# Single-residue swaps in a minibinder against a bacterial protein-tyrosine-phosphatase

The target was a bacterial protein-tyrosine-phosphatase.

Target sequence: MKVLFVCTGNVCRSVMAEFLYNKMSGDRGLSENEARSAGIAAEGYFKTPGGVQRALEERDITSINHTSQLVGRELMGWADIIVPMAKGHFDYLTDEYPEFRKKTTLFAQWTQDGTGDIDDPFRQSDAVYQKCRDRIERGLEKILERHVSQNS

Starting binder sequence: GRSVREIILEGLNIAEPAVEVNADELEERAKRDPRLRRKHEKALDRVEELAEEARRALEAEENPSERLKRLFEFFMRRVEALRERVDRIRRGQ

Modelled complex:
């Protein structure tokens, strides 16, 4: 299953989701699974913060070779499902690309972990980045459980 | 100077929290909690500053793309949505 994760800058949330999905899929032997990520306002020179890198290293993901990229029809067409990380991203994508609405699903529908305050991890402590990663990881577990019908 | 996309990136990240599950529930809590209300008010002040900065940067562009103009218009709709949310929080006191 091919998944496109979308946030604003393609440096934090969608990058975490991409690398975690690929790691978790690889650990499960799901060779047909692939994630990519993009941003609605991404520019190629945007850099993934150290907090993201450190949070992923705790999951044995140590080689983050990522270049921020702008979302577009080619990437959205490649995906089996498109997963905006927040409601604003969902609204932007469904307004700009209505032809892909049927395969666009908000990430929060997979987490369903309640209502606590969730600060933007950008420029925050490692604990905030770790909390963000853990919520993404729980949502990815549910995505993998519900969309895997058999091992591939 | 920062690019128009960089300014909009900062503004959208403030206006659309990273892993937002229920903005309506956060609004209801903020009606009863002055610290959460002040957090929303500070977010709006900052987003409005960024909106003006993005407008000036876009106007300075010689030939801005239609995609960039639509992204800016989307950002302005999110600013208005946040303003309306803060207004509801203030009236709910």
């Amino acid at each position: 299953m091919k998944v496109l994760f979308v946030c604003t800058g393609n440096v934090c949330r969608s990058v975490m989701a991409e690398f975690l999905y690929n790691k978790m899929s690889g650990d499960r032997g799901l060779s047909e699974n692939e994630a990519r990520s993009a941003g609605i306002a991404a520019e190629g020179y945007f850099k993934t913060p150290g907090g993201v890198q450190r949070a992923l290293e705790e999951r044995d993901i140590t080689s983050i070779n990522h270049t921020s990229q702008l979302v577009g029809r080619e990437l959205m067409g490649w995906a089996d499902i498109i997963v905006p990380m927040a409601k604003g991203h969902f609204d932007y994508l469904t307004d700009e690309y209505p032809e892909f609405r049927k395969k666009t699903t908000l990430f929060a529908q997979w987490t369903q972990d309640g209502t606590g305050d969730i600060d933007d991890p950008f420029r925050q402590s490692d604990a905030v980045y770790q909390k963000c990663r853990d919520r993404i990881e729980r949502g990815l577990e549910k995505i993998l459980e519900r969309h895997v019908s058999q091992n591939s | 100077g920062r690019s128009v996309r960089e300014i909009i990136l900062e503004g959208l990240n403030i206006a659309e929290p990273a892993v937002e599950v229920n903005a309506d529930e956060l609004e209801e809590r903020a009606k009863r909690d002055p610290r959460l209300r002040r957090k929303h008010e500070k977010a709006l002040d900052r987003v409005e500053e960024l909106a003006e900065e993005a407008r000036r940067a876009l106007e300075a562009e010689e030939n801005p793309s239609e995609r960039l103009k639509r992204l800016f218009e989307f950002f302005m709709r999110r600013v208005e949505a946040l303003r309306e949310r803060v207004d509801r929080i203030r009236r709910g006191q």

All structures and binding outcomes described here were computed predictions, and none was measured.

## Candidate 1: L71P

L71 sat in helix 4 of the starting binder, which could not be placed reliably on the target, so its partners were unknown. The swap to proline was predicted to diminish binding, and the starting design remained the current lead. Placement stayed uncertain. Proline lacks the backbone NH that a helix needs for hydrogen bonding and may have distorted helix 4.

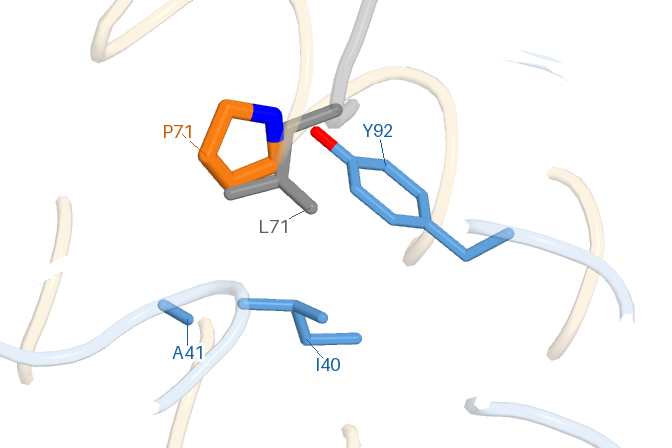
L71P with target I40, A41 and Y92, showing the old side chain in gray, the new one in orange and target residues in blue. In every panel, a dashed line is a polar contact in that particular model; only those that persist from model to model count as bonds in the text.

## Candidate 2: E16L

Binder E16, in helix 1, likewise had no assignable contacts. Replacing it with leucine gave a poorer predicted binder, which was set aside. The variant had no settled position either, so a preference for a polar or acidic side chain here could only be inferred.

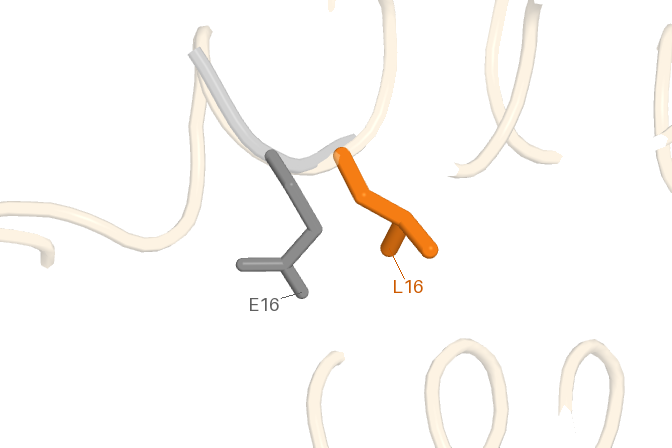
E16L, with the old binder laid onto the new pose and no target residue near enough to draw.

## Candidate 3: K39R

This swap kept the positive charge of binder K39, a helix 3 residue with no established partner. Predicted binding was about the same, and lysine stayed. The docking remained unresolved, leaving no contacts to interpret.

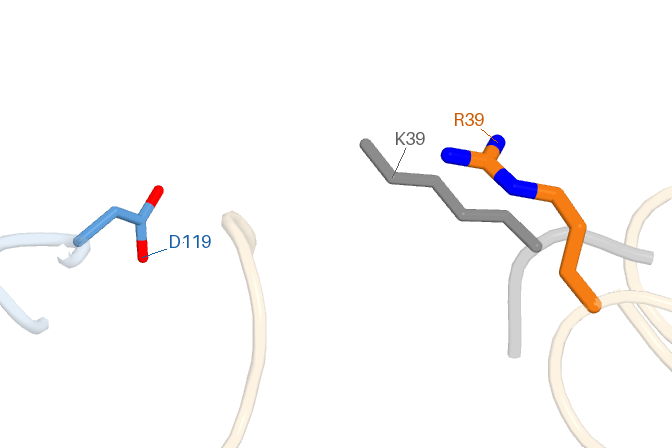
K39R beside target D119.

## Candidate 4: A18K

Binder A18, in helix 1, had no dependable contacts before it was changed to the longer, positively charged lysine. The swap was expected neither to help nor to hurt and was not kept. K18 grazed target D119, apparently too lightly for the opposite charges to matter.

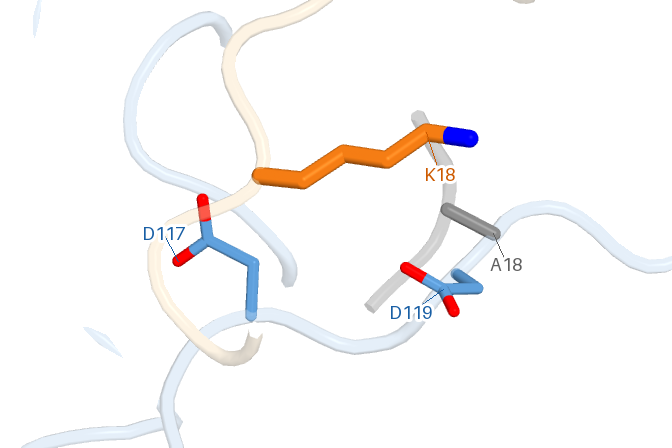
A18K with target D117 and D119, the old binder superposed on the new pose.

## Candidate 5: R78Y

Tyrosine replaced binder R78 in helix 4, where the contacts were still undefined. This was expected to reduce affinity, so the current lead stood. Y78 could not be located reliably against the target. Losing the positive charge or adding a bulky ring may have been responsible.

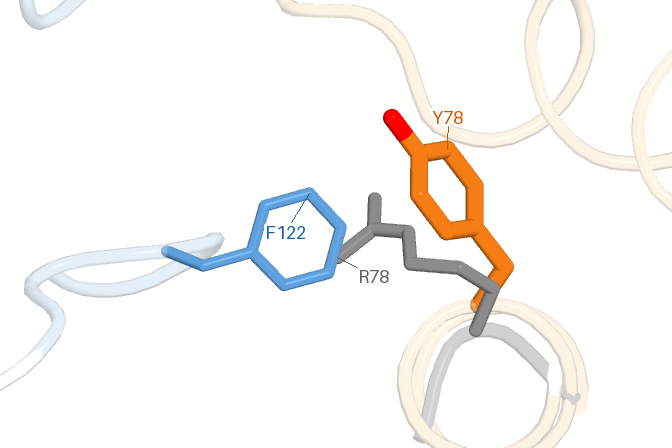
R78Y with target F122, the old binder laid onto the new pose.

## Candidate 6: V21Y

Binder V21 lay in the loop after helix 1, with no known partner. Tyrosine left predicted binding essentially unchanged and was not adopted. The larger side chain did not settle how the binder sat on the target.

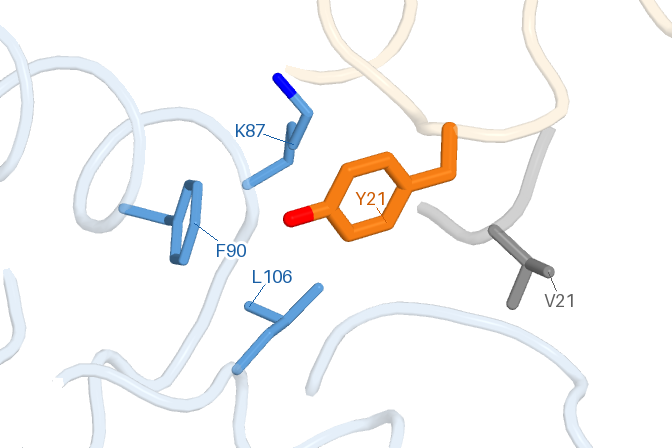
V21Y with target K87, F90 and L106, the old binder overlaid on the new pose.

## Candidate 7: V19L

Binder V19, at the end of helix 1, also lacked trustworthy contacts. The swap to leucine was predicted to boost binding greatly, and this candidate became the current lead.

The binder now took up a defined position, yet L19 only brushed target K87, too little to explain the gain. Leucine suits a helix better than β-branched valine does, so it may have steadied helix 1 or its packing within the binder.

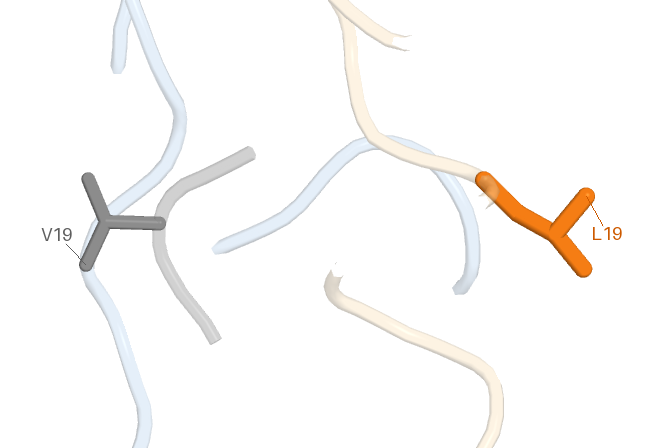
V19L, with the old binder superposed on the new pose and no target residue within drawing range.

## Candidate 8: S3D

In the current lead, S3 sat in the loop before helix 1 and hydrogen-bonded to target E43 and Y45. Aspartate there made a far poorer predicted binder, and serine was retained. The complex lost its defined arrangement. The swap exchanged a hydrogen-bond donor for a negative charge, which target E43 probably repelled.

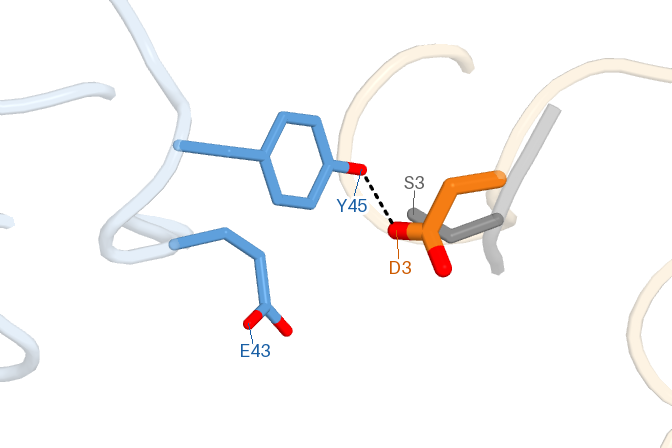
S3D with target E43 and Y45.

## Candidate 9: E6M

Binder E6, in helix 1, hydrogen-bonded to target Y45 and rested against both Y45 and F46. The swap to methionine was expected to hurt and was dropped.

M6 kept only the contact with target F46, and binder N13 lost its hydrogen bond to target D120. Methionine can pack against a ring but accepts hydrogen bonds poorly, so releasing Y45 may have loosened the helix farther along.

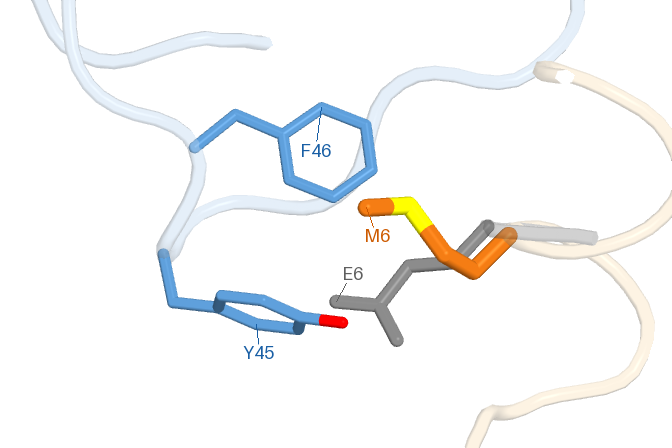
E6M with target Y45 and F46.

## Candidate 10: V21R

Binder V21 now lay against target G116 and D117, with a backbone hydrogen bond to D117. Arginine at this loop position made no appreciable difference to predicted affinity, so valine stayed.

R21 touched target L106 and D117 and preserved the backbone bond, while binder R5 gained a hydrogen bond to the backbone of target A42. An attachment through the main chain could explain the tolerance for different side chains.

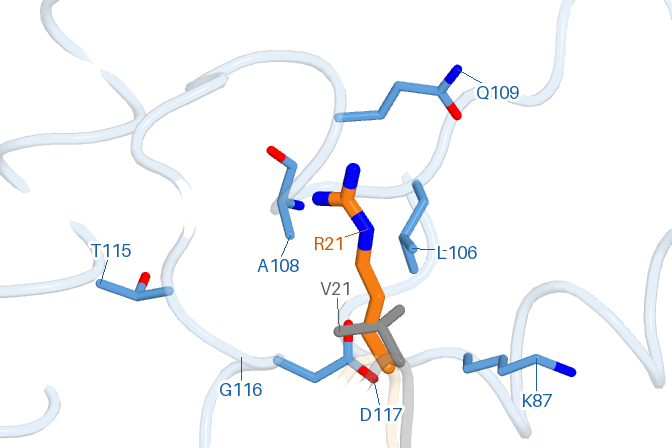
V21R among target residues including L106, G116 and D117.

## Candidate 11: L9A

Binder L9, in helix 1, pressed against target T8 and F46. Trimming it to alanine was expected to enhance affinity, and V19L+L9A became the current lead.

A9 made only glancing contact with target T8, A41 and F46. However, binder R5 gained a hydrogen bond to the backbone of target A42, binder L12 met target I40, and binder N13 settled against target T8. The smaller side chain probably let the helix seat more closely.

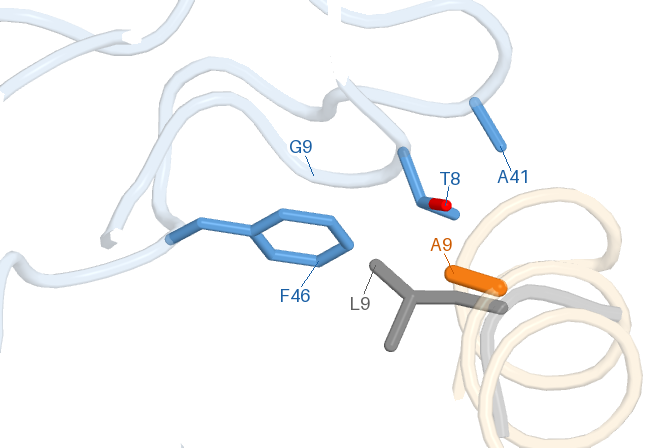
L9A with target T8, G9, A41 and F46.

## Candidate 12: E20G

Binder E20, in the loop after helix 1, touched target D117 and held its negative charge near both D117 and D119. Glycine gave a better predicted binder, making V19L+L9A+E20G the current lead.

G20 merely skimmed target K87 and D117. Relief of charge repulsion was the likeliest reason for the gain, although glycine's backbone freedom may also have eased the turn out of the helix.

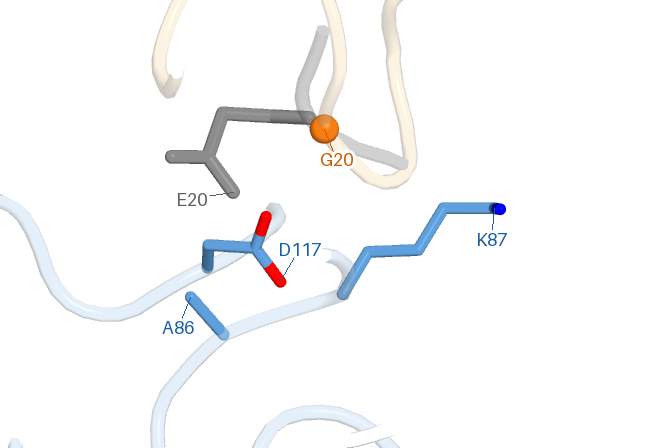
E20G with target A86, K87 and D117.

## Candidate 13: R70K

Binder R70, in helix 4, leaned on target E96 and formed a salt bridge with it. Lysine was expected to leave affinity about level and was not carried forward. K70 still touched E96 but lacked the salt bridge, and binder R67 lost its hydrogen bond to target Y97. Neither interaction seemed decisive.

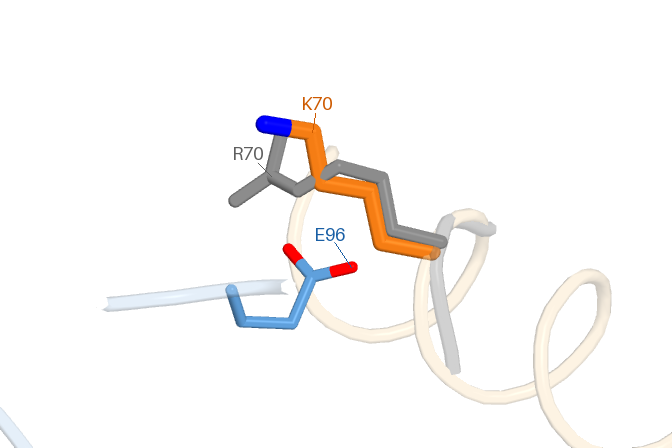
R70K beside target E96.

## Candidate 14: R67Q

Binder R67, in helix 4, lay against target L70 and hydrogen-bonded to target Y97 and the backbone of V71. Glutamine gave a comparable predicted binder, and the current lead was unchanged.

Q67 hydrogen-bonded to target Y92 instead, while binder R5 lost its bond to target A42. The new bond may have offset the losses, or the lost contacts may have contributed little.

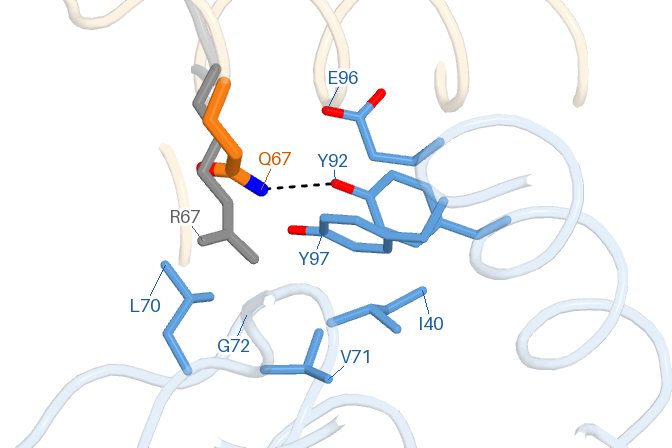
R67Q among target residues including L70, V71, Y92 and Y97.

## Candidate 15: R78K

Binder R78 formed a salt bridge from helix 4 to target D91, close to the like charge of target K87. With lysine, predicted binding hardly moved, and arginine was kept. K78 reproduced both the bridge and the proximity to K87. Alongside R78Y, this suggested that positive charge mattered more than which basic residue supplied it.

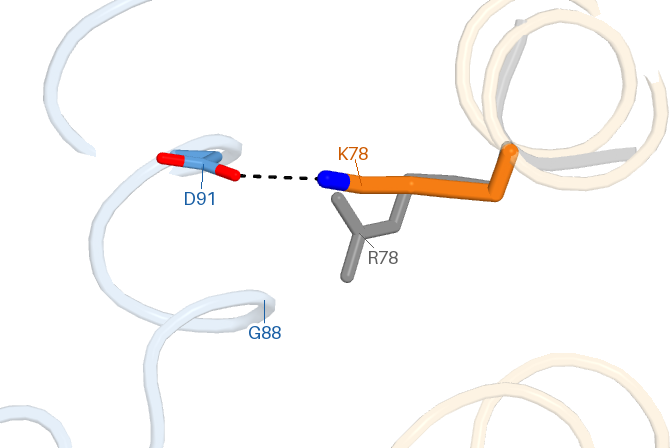
R78K with target G88 and D91.

## Candidate 16: E16D

Binder E16, in helix 1, formed a salt bridge with target R13 and rested on target A86. Shortening it to aspartate was predicted to be roughly neutral, so glutamate remained.

D16 lost those contacts and only grazed target T8, G88 and H89. Meanwhile, binder N13 gained a hydrogen bond to target R13 and contact with D120, and binder P17 met target D119. These adjustments may have compensated for the missing bridge.

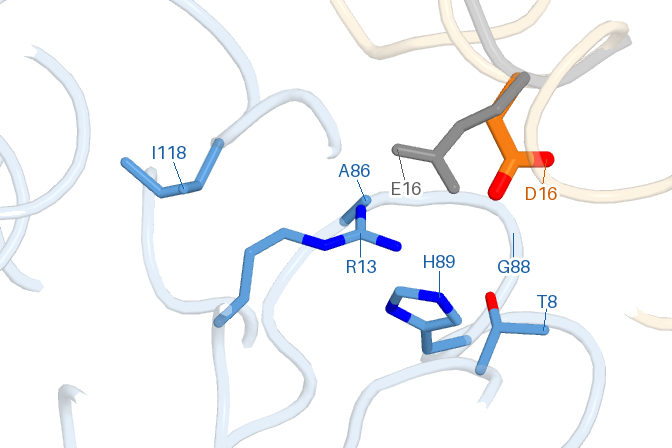
E16D among target residues including T8, R13, A86, G88 and H89.

## The final design and what the target favored

The best predicted binder was candidate 12, carrying V19L+L9A+E20G. It had a confidently modelled interface and was expected to bind far better than the starting design.

Final sequence: GRSVREIIAEGLNIAEPALGVNADELEERAKRDPRLRRKHEKALDRVEELAEEARRALEAEENPSERLKRLFEFFMRRVEALRERVDRIRRGQ

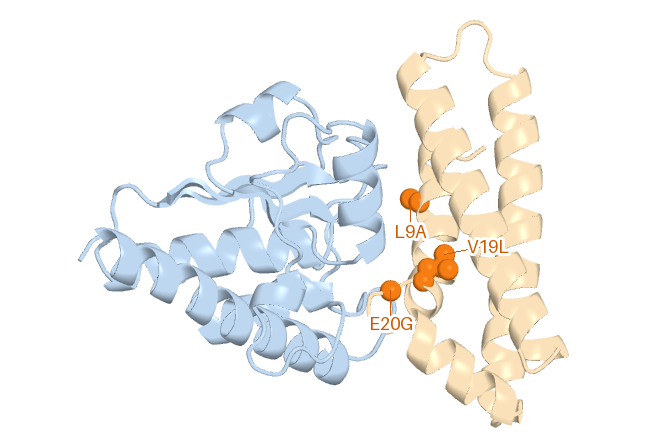
The whole final complex, with the target in pale blue, the binder in pale orange and side chains that differ from the start as orange spheres.

Helix 1 and its flanking loops carried one part of the interface. Binder S3, R5 and E6 engaged the target loop spanning A41 to F46, binder L12 and N13 met target T8, and binder E16 paired with target R13. The predictions favored a small hydrogen-bond donor at binder position 3, an acceptor such as glutamate at 6, a small residue at 9 and an acidic one at 16. They also favored leucine at 19 and glycine at 20, while position 21 tolerated varied side chains.

Helix 4 carried the other part. Binder L71 and F74 supplied hydrophobic packing around target Y92, and binder R70, R77 and R78 paired with target E96, D95 and D91, respectively. Either lysine or arginine served at 70 and 78, and glutamine was tolerated at 67. Binder R5, L12, N13, F74 and R77 were never swapped, so their roles rested on modelled contacts alone.

The predictions disfavored negative charge at binder positions 3 and 20, beside acidic target loops, as well as leucine's bulk at 9. They also disfavored the hydrophobic replacements tried at 6 and 16, proline at 71 and tyrosine at 78, although the swaps at those last three positions were judged before the binder had a defined placement.